Scientist: The target is a glutaredoxin family protein from an Acidobacteriota bacterium: MDKVKVYGADWCGDTKRTLKYLDNLGVAYDYINVEQDEQASEWVKQQNDGKERKPTVKVGEHVLSVPSDQELESALRAEGALKA

The starting binder is a nanobody: QVQLVESGGGSVQAGGSLRLSCAASGNTFSILWMGWFRQAPGKEREGVAALNTITGTTYYADSVKGRFTVSLDNAKNTVYLQMNSLKPEDTALYYCAASRRGGYGLLDSPGMYNYWGQGTQVTVSA

Where do they meet?

Colleague: The target's site spans helical residues Lys16, Leu19, Lys20, Asp23 and Gln36, the strand from Tyr29 to Tyr31, and nearby loops. Numbering is sequential, even in the nanobody.

In the binder's CDR1, Phe29 rests on Gln36, Leu32 on Tyr29 and Tyr31, and Trp33 on Asp23. In CDR2, Asn52 hydrogen-bonds to Asp23, while Ile54 and Thr55 cover Leu19 and its neighbours. In CDR3, Arg101 touches Met1, and the backbones of Gly102 and Gly103 hydrogen-bond to Tyr29 and Asp23, respectively. All structures and binding effects here are computed, not measured.

Scientist: With that design as the current lead, what does Tyr104Ser in CDR3 do?

Colleague: Predicted affinity falls. The tyrosine only grazes the target's Gly26 and Val27, whereas serine sits against Gly26 and hydrogen-bonds to its backbone. However, the binder's Gly103 loses its bond to Asp23, which may offset that gain.

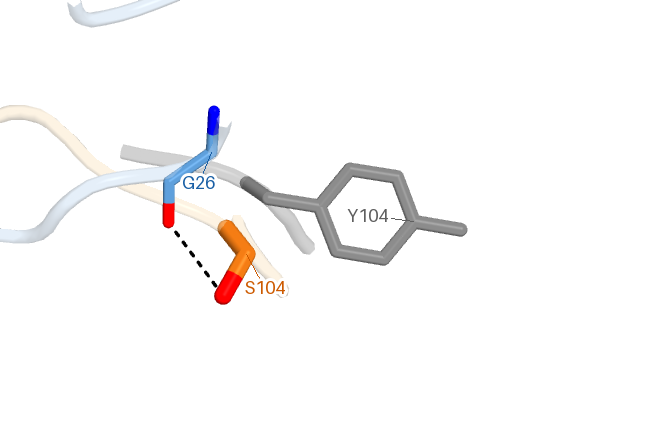
Tyr104Ser beside the target's Gly26, with the old side chain gray, the new one orange and target residues blue. Only one of the repeated predictions is pictured each time, with dashes for its possible hydrogen bonds; a bond that most other predictions lack is treated as absent in the text.

Scientist: And Gly103Tyr, next door?

Colleague: It scores far below the current lead. Glycine offers its backbone to the target's Asp23, but with tyrosine there is no reliable binding pose. The ring may simply have no room.

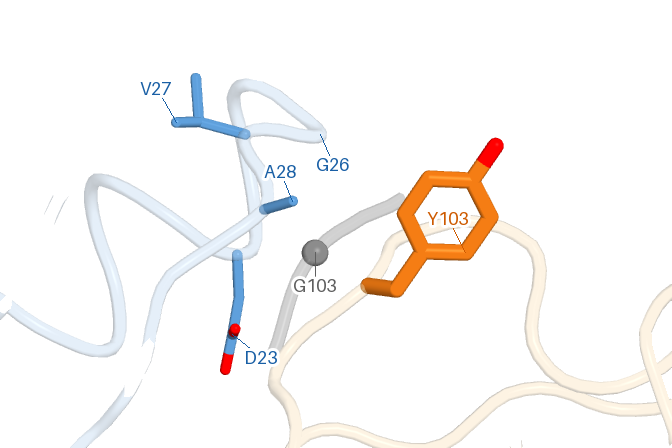
Gly103Tyr with the target's Asp23, Gly26, Val27 and Ala28.

Scientist: What about Gly103Gln?

Colleague: Predicted affinity drops sharply, and the binder's placement is again uncertain. Glutamine is flexible and polar, so the difficulty seems to go beyond aromatic rings.

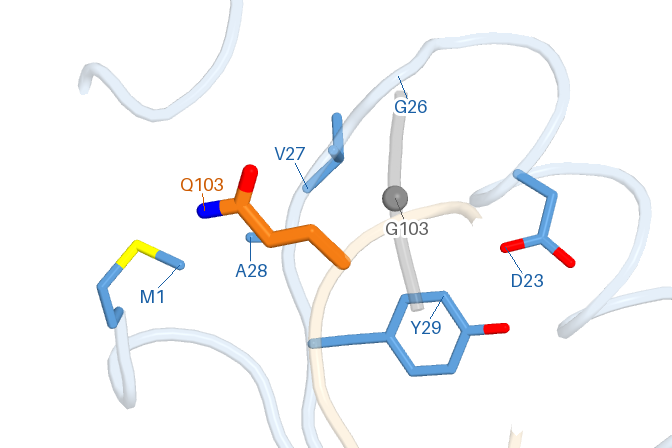
Gly103Gln laid onto the earlier design's pose, near the target's Asp23 and Gly26 to Tyr29.

Scientist: Suppose Leu32Phe, Gly103Ser and Tyr104Arg come together?

Colleague: That variant comes out far behind in the prediction. It enlarges the leucine lying on the target's Tyr29, adds a side chain at 103 and puts a charge at 104. With no trustworthy pose, this variant alone can't tell us which matters.

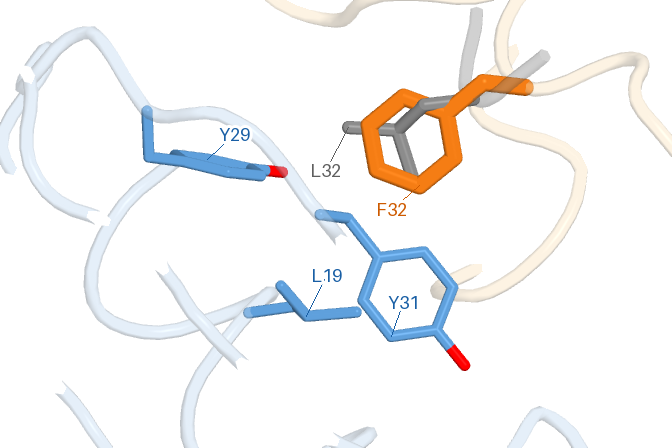
Leu32Phe with the target's Leu19, Tyr29 and Tyr31.

Scientist: What does Gly103Ser do by itself?

Colleague: The modelled interaction gets much weaker, with no dependable pose, so this replacement could account for the triple's result. Even a small side chain is poorly tolerated. Glycine probably allows a close approach to Asp23, or a backbone bend that other residues resist.

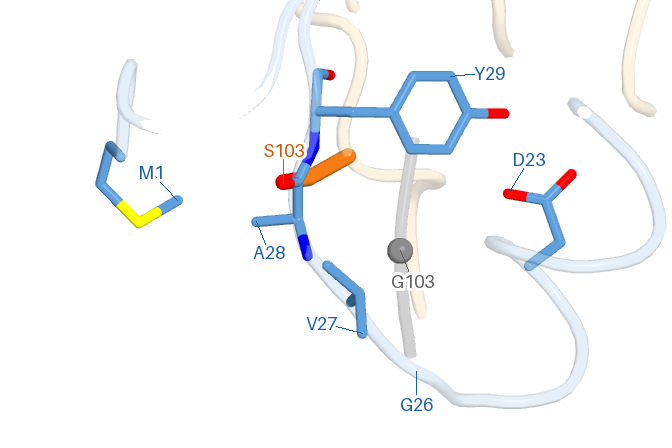
Gly103Ser laid onto the earlier design's pose, near the target's Asp23 and Gly26 to Tyr29.

Scientist: How does Phe29Met fare in CDR1?

Colleague: It scores about level with the current lead, which stays. Methionine lies against the target's Gln36 as phenylalanine does, so that contact doesn't appear to need a ring.

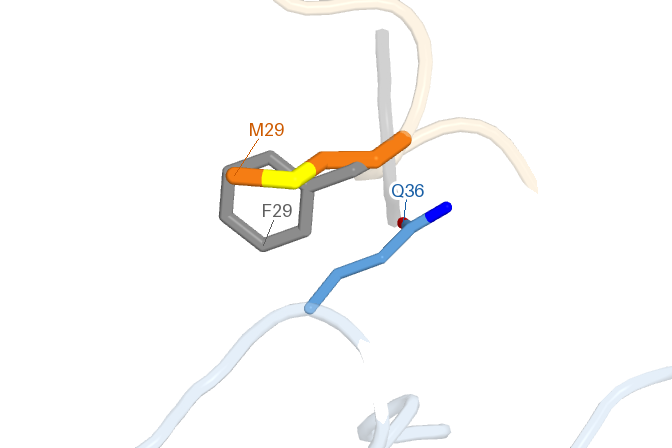
Phe29Met beside the target's Gln36.

Scientist: And Gly102Met in CDR3?

Colleague: The modelled interaction gets weaker. Methionine keeps the backbone hydrogen bond with the target's Tyr29 and adds packing on Gly26 and Tyr29. The binder's Arg101 also gains a salt bridge to Asp2, and Tyr104 reaches Ala28. But Gly103 lets go of Asp23, so the extra contacts may come at the cost of a shifted loop.

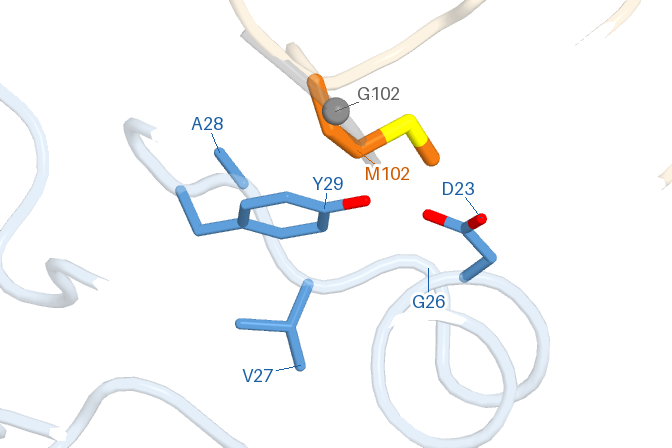
Gly102Met with the target's Asp23 and Gly26 to Tyr29.

Scientist: What happens with Leu32Lys, Gly103Ser and Tyr104Phe?

Colleague: Predicted affinity falls steeply, and no convincing pose emerges. Lysine brings charge to a contact with the target's tyrosines, and phenylalanine removes a hydroxyl. Neither can be judged here, because Gly103Ser is so disruptive alone.

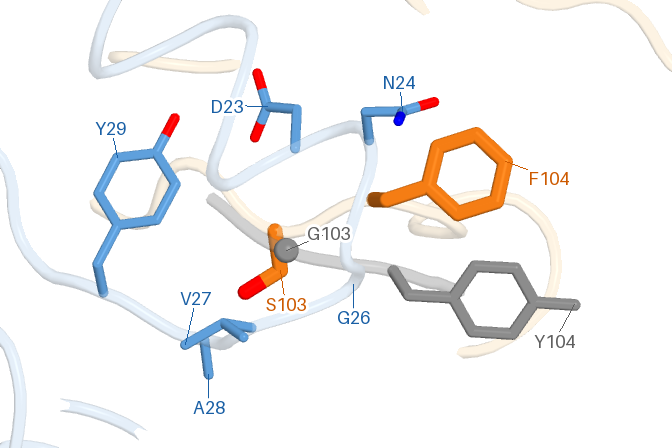
Gly103Ser and Tyr104Phe laid onto the earlier design's pose, near the target's Asp23, Asn24 and Gly26 to Tyr29.

Scientist: What about Ile54Tyr in CDR2?

Colleague: It comes out far behind in the prediction. Isoleucine nestles among the target's Asp10, Leu19 and Tyr31, while the tyrosine variant can't be placed with confidence. A long, flat ring may be too much for that space.

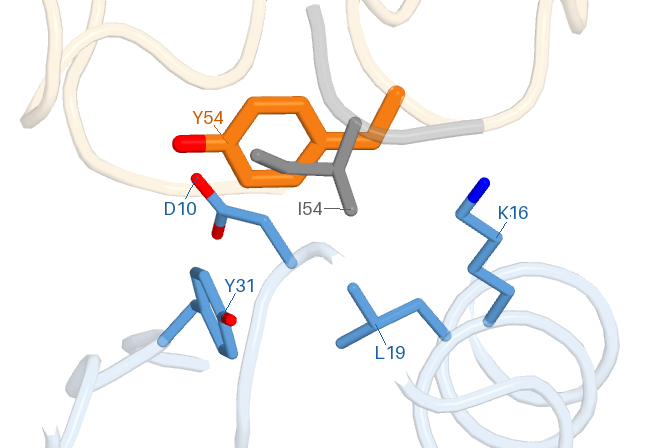
Ile54Tyr with the target's Asp10, Lys16, Leu19 and Tyr31.

Scientist: And Trp33Tyr in CDR1?

Colleague: Predicted affinity rises, making this the current lead. Tryptophan only leans on the target's Asp23, whereas tyrosine keeps that packing and adds a hydrogen bond. A hydroxyl suits a carboxylate, which plausibly explains the gain. Meanwhile, the binder's Leu32 loses contact with Tyr31 and Gly103 loses its bond to Asp23, so neither contact seems indispensable.

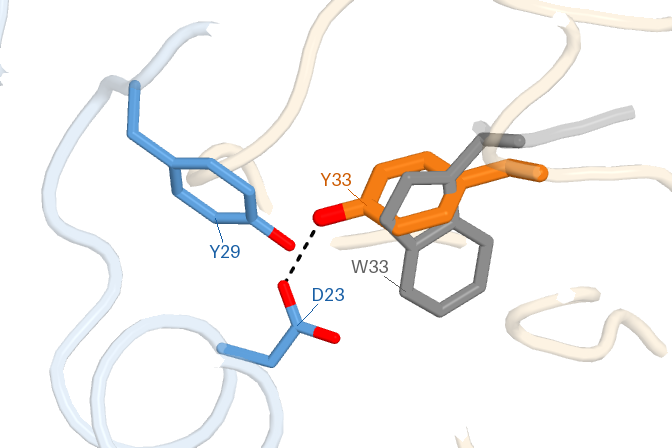
Trp33Tyr with the target's Asp23 and Tyr29.

Scientist: On that background, what do Ile54Glu, Gly102Val and Tyr104Asp do?

Colleague: The variant scores far below the current lead, with no settled pose. Glutamate puts negative charge near the target's Asp10, valine adds branching where the backbone meets Tyr29, and aspartate replaces a ring now resting on Ala28. Any of these could contribute.

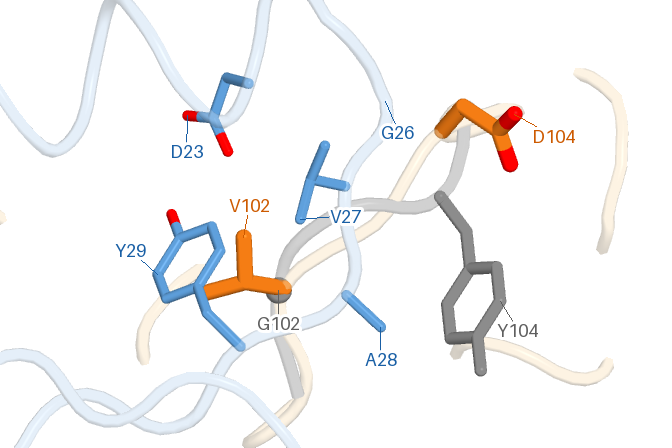
Gly102Val and Tyr104Asp laid onto the earlier design's pose, near the target's Asp23 and Gly26 to Tyr29.

Scientist: How about Ile54Leu?

Colleague: The modelled interaction gets much weaker. Leucine still touches the target's Asp10, Leu19 and Tyr31, and takes over the Lys16 contact from the binder's Thr55. Gly103 even regains its bond to Asp23. These contacts don't explain so large a drop, though isoleucine's branching close to the backbone may matter.

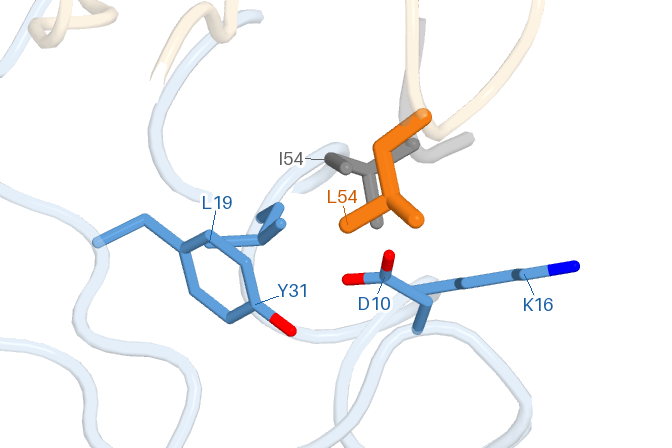
Ile54Leu with the target's Asp10, Lys16, Leu19 and Tyr31.

Scientist: And Ile54His?

Colleague: Predicted affinity falls a long way. Histidine hydrogen-bonds to the target's Asp10 and still touches Tyr31, but leaves Leu19, as does the binder's Thr55. Asn52 loses its bond to Asp23, and Phe29 leaves Gln36. In exchange, the binder's Tyr59 packs against and bonds to Asp23, and Leu32 returns to Tyr31. Together with the other replacements here, this suggests the spot needs isoleucine's shape as well as its nonpolar character.

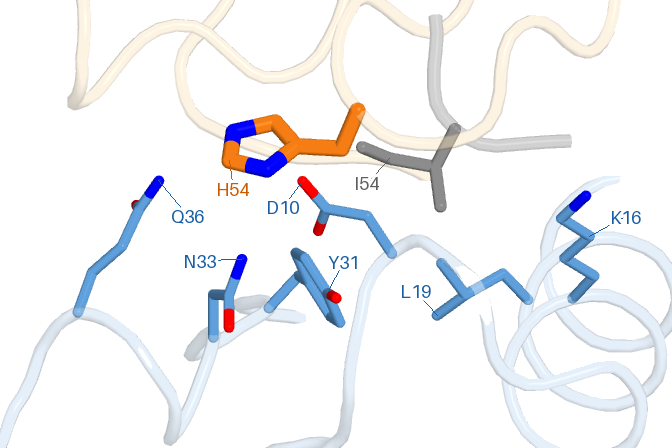
Ile54His with the target's Asp10, Lys16, Leu19, Tyr31, Asn33 and Gln36.

Scientist: What does Phe29Gly do?

Colleague: Predicted affinity is essentially unchanged, and the current lead stays. Glycine hardly reaches the target's Gln36, so the packing that phenylalanine or methionine supplies there seems to be worth little.

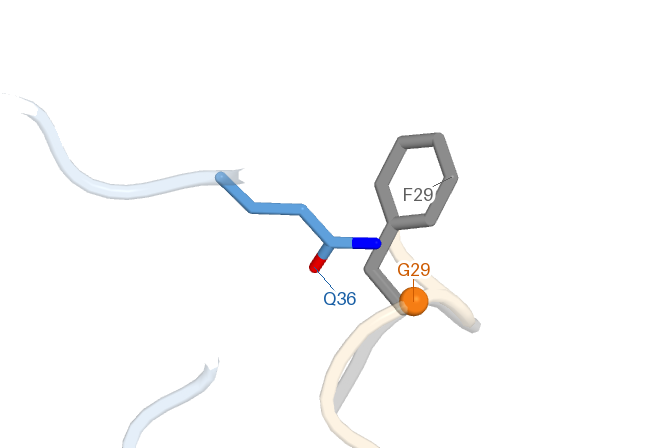
Phe29Gly beside the target's Gln36.

Scientist: And Tyr59Trp in CDR2?

Colleague: It comes out ahead in the prediction and becomes the current lead. Tyrosine only brushes the target's Asp23 and Asn24, while tryptophan packs against Asp23. The larger ring probably closes a gap beside the aspartate already held by the binder's Tyr33 and Asn52.

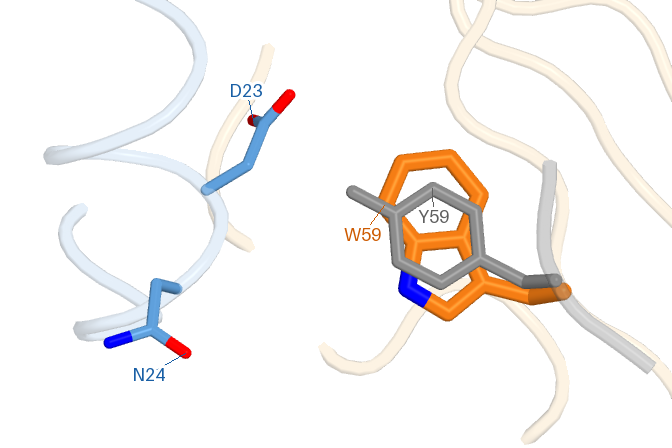
Tyr59Trp with the target's Asp23 and Asn24.

Scientist: What about Ser99Ala, Tyr104Ser and Met112Leu together in CDR3?

Colleague: The variant scores above the current lead and takes its place, carrying all three forward. Position 104 trades tyrosine's contact with the target's Ala28 for serine's with Gly26. Positions 99 and 112 make no lasting target contact before or after, though they might influence the loop's shape. Tyr104Ser alone lowers predicted affinity in the starting design, so its effect may depend on context, or the other replacements may outweigh it. None can take the credit individually.

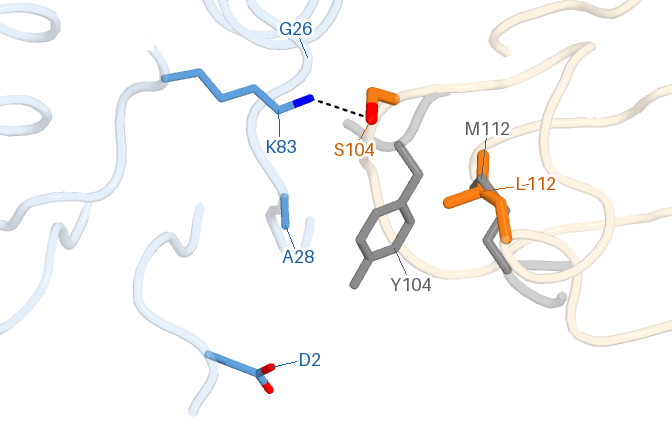
Tyr104Ser and Met112Leu with the target's Asp2, Gly26, Ala28 and Lys83.

Scientist: And Arg101Ile?

Colleague: The modelled interaction gets weaker. In the current lead, arginine forms salt bridges with the target's Asp2 and Asp30. Isoleucine gives those up and merely touches Lys3, so the loss of charge pairing is the likely cause.

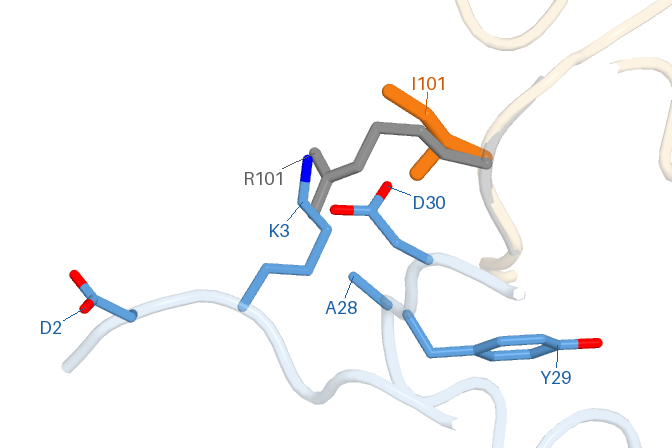
Arg101Ile with the target's Asp2, Lys3, Ala28, Tyr29 and Asp30.

Scientist: Which design is best overall?

Colleague: The one carrying Trp33Tyr, Tyr59Trp, Ser99Ala, Tyr104Ser and Met112Leu. It scores far above the start, and its interface is predicted with confidence.

Its sequence is: QVQLVESGGGSVQAGGSLRLSCAASGNTFSILYMGWFRQAPGKEREGVAALNTITGTTWYADSVKGRFTVSLDNAKNTVYLQMNSLKPEDTALYYCAAARRGGSGLLDSPGLYNYWGQGTQVTVSA

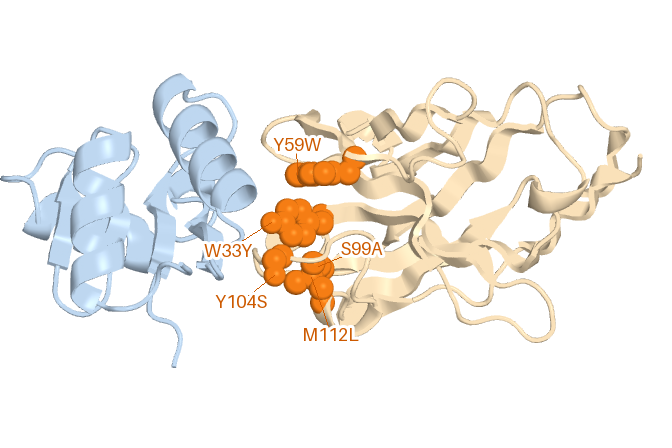
The whole final complex, with the target pale blue, the binder pale orange and side chains that differ from the start as orange spheres.

Scientist: So what does this target want from a binder?

Colleague: The predictions favor surrounding the target's Asp23 with hydrogen-bond donors and aromatic rings, here the binder's Tyr33, Asn52 and Trp59. They favor isoleucine at 54 against Asp10, Leu19 and Tyr31, and a positive side chain at 101 to meet Asp2 and Asp30. In CDR3, they prefer glycine at 102, whose backbone pairs with Tyr29, and especially at 103.

The binder's Leu32 and Thr55 also supply packing, though neither is tested alone. Position 29 is tolerant, and the preference at 104 is unsettled. The predictions argue against side chains at 103, added bulk at 102, removing the charge at 101, and exchanging Ile54 even for leucine.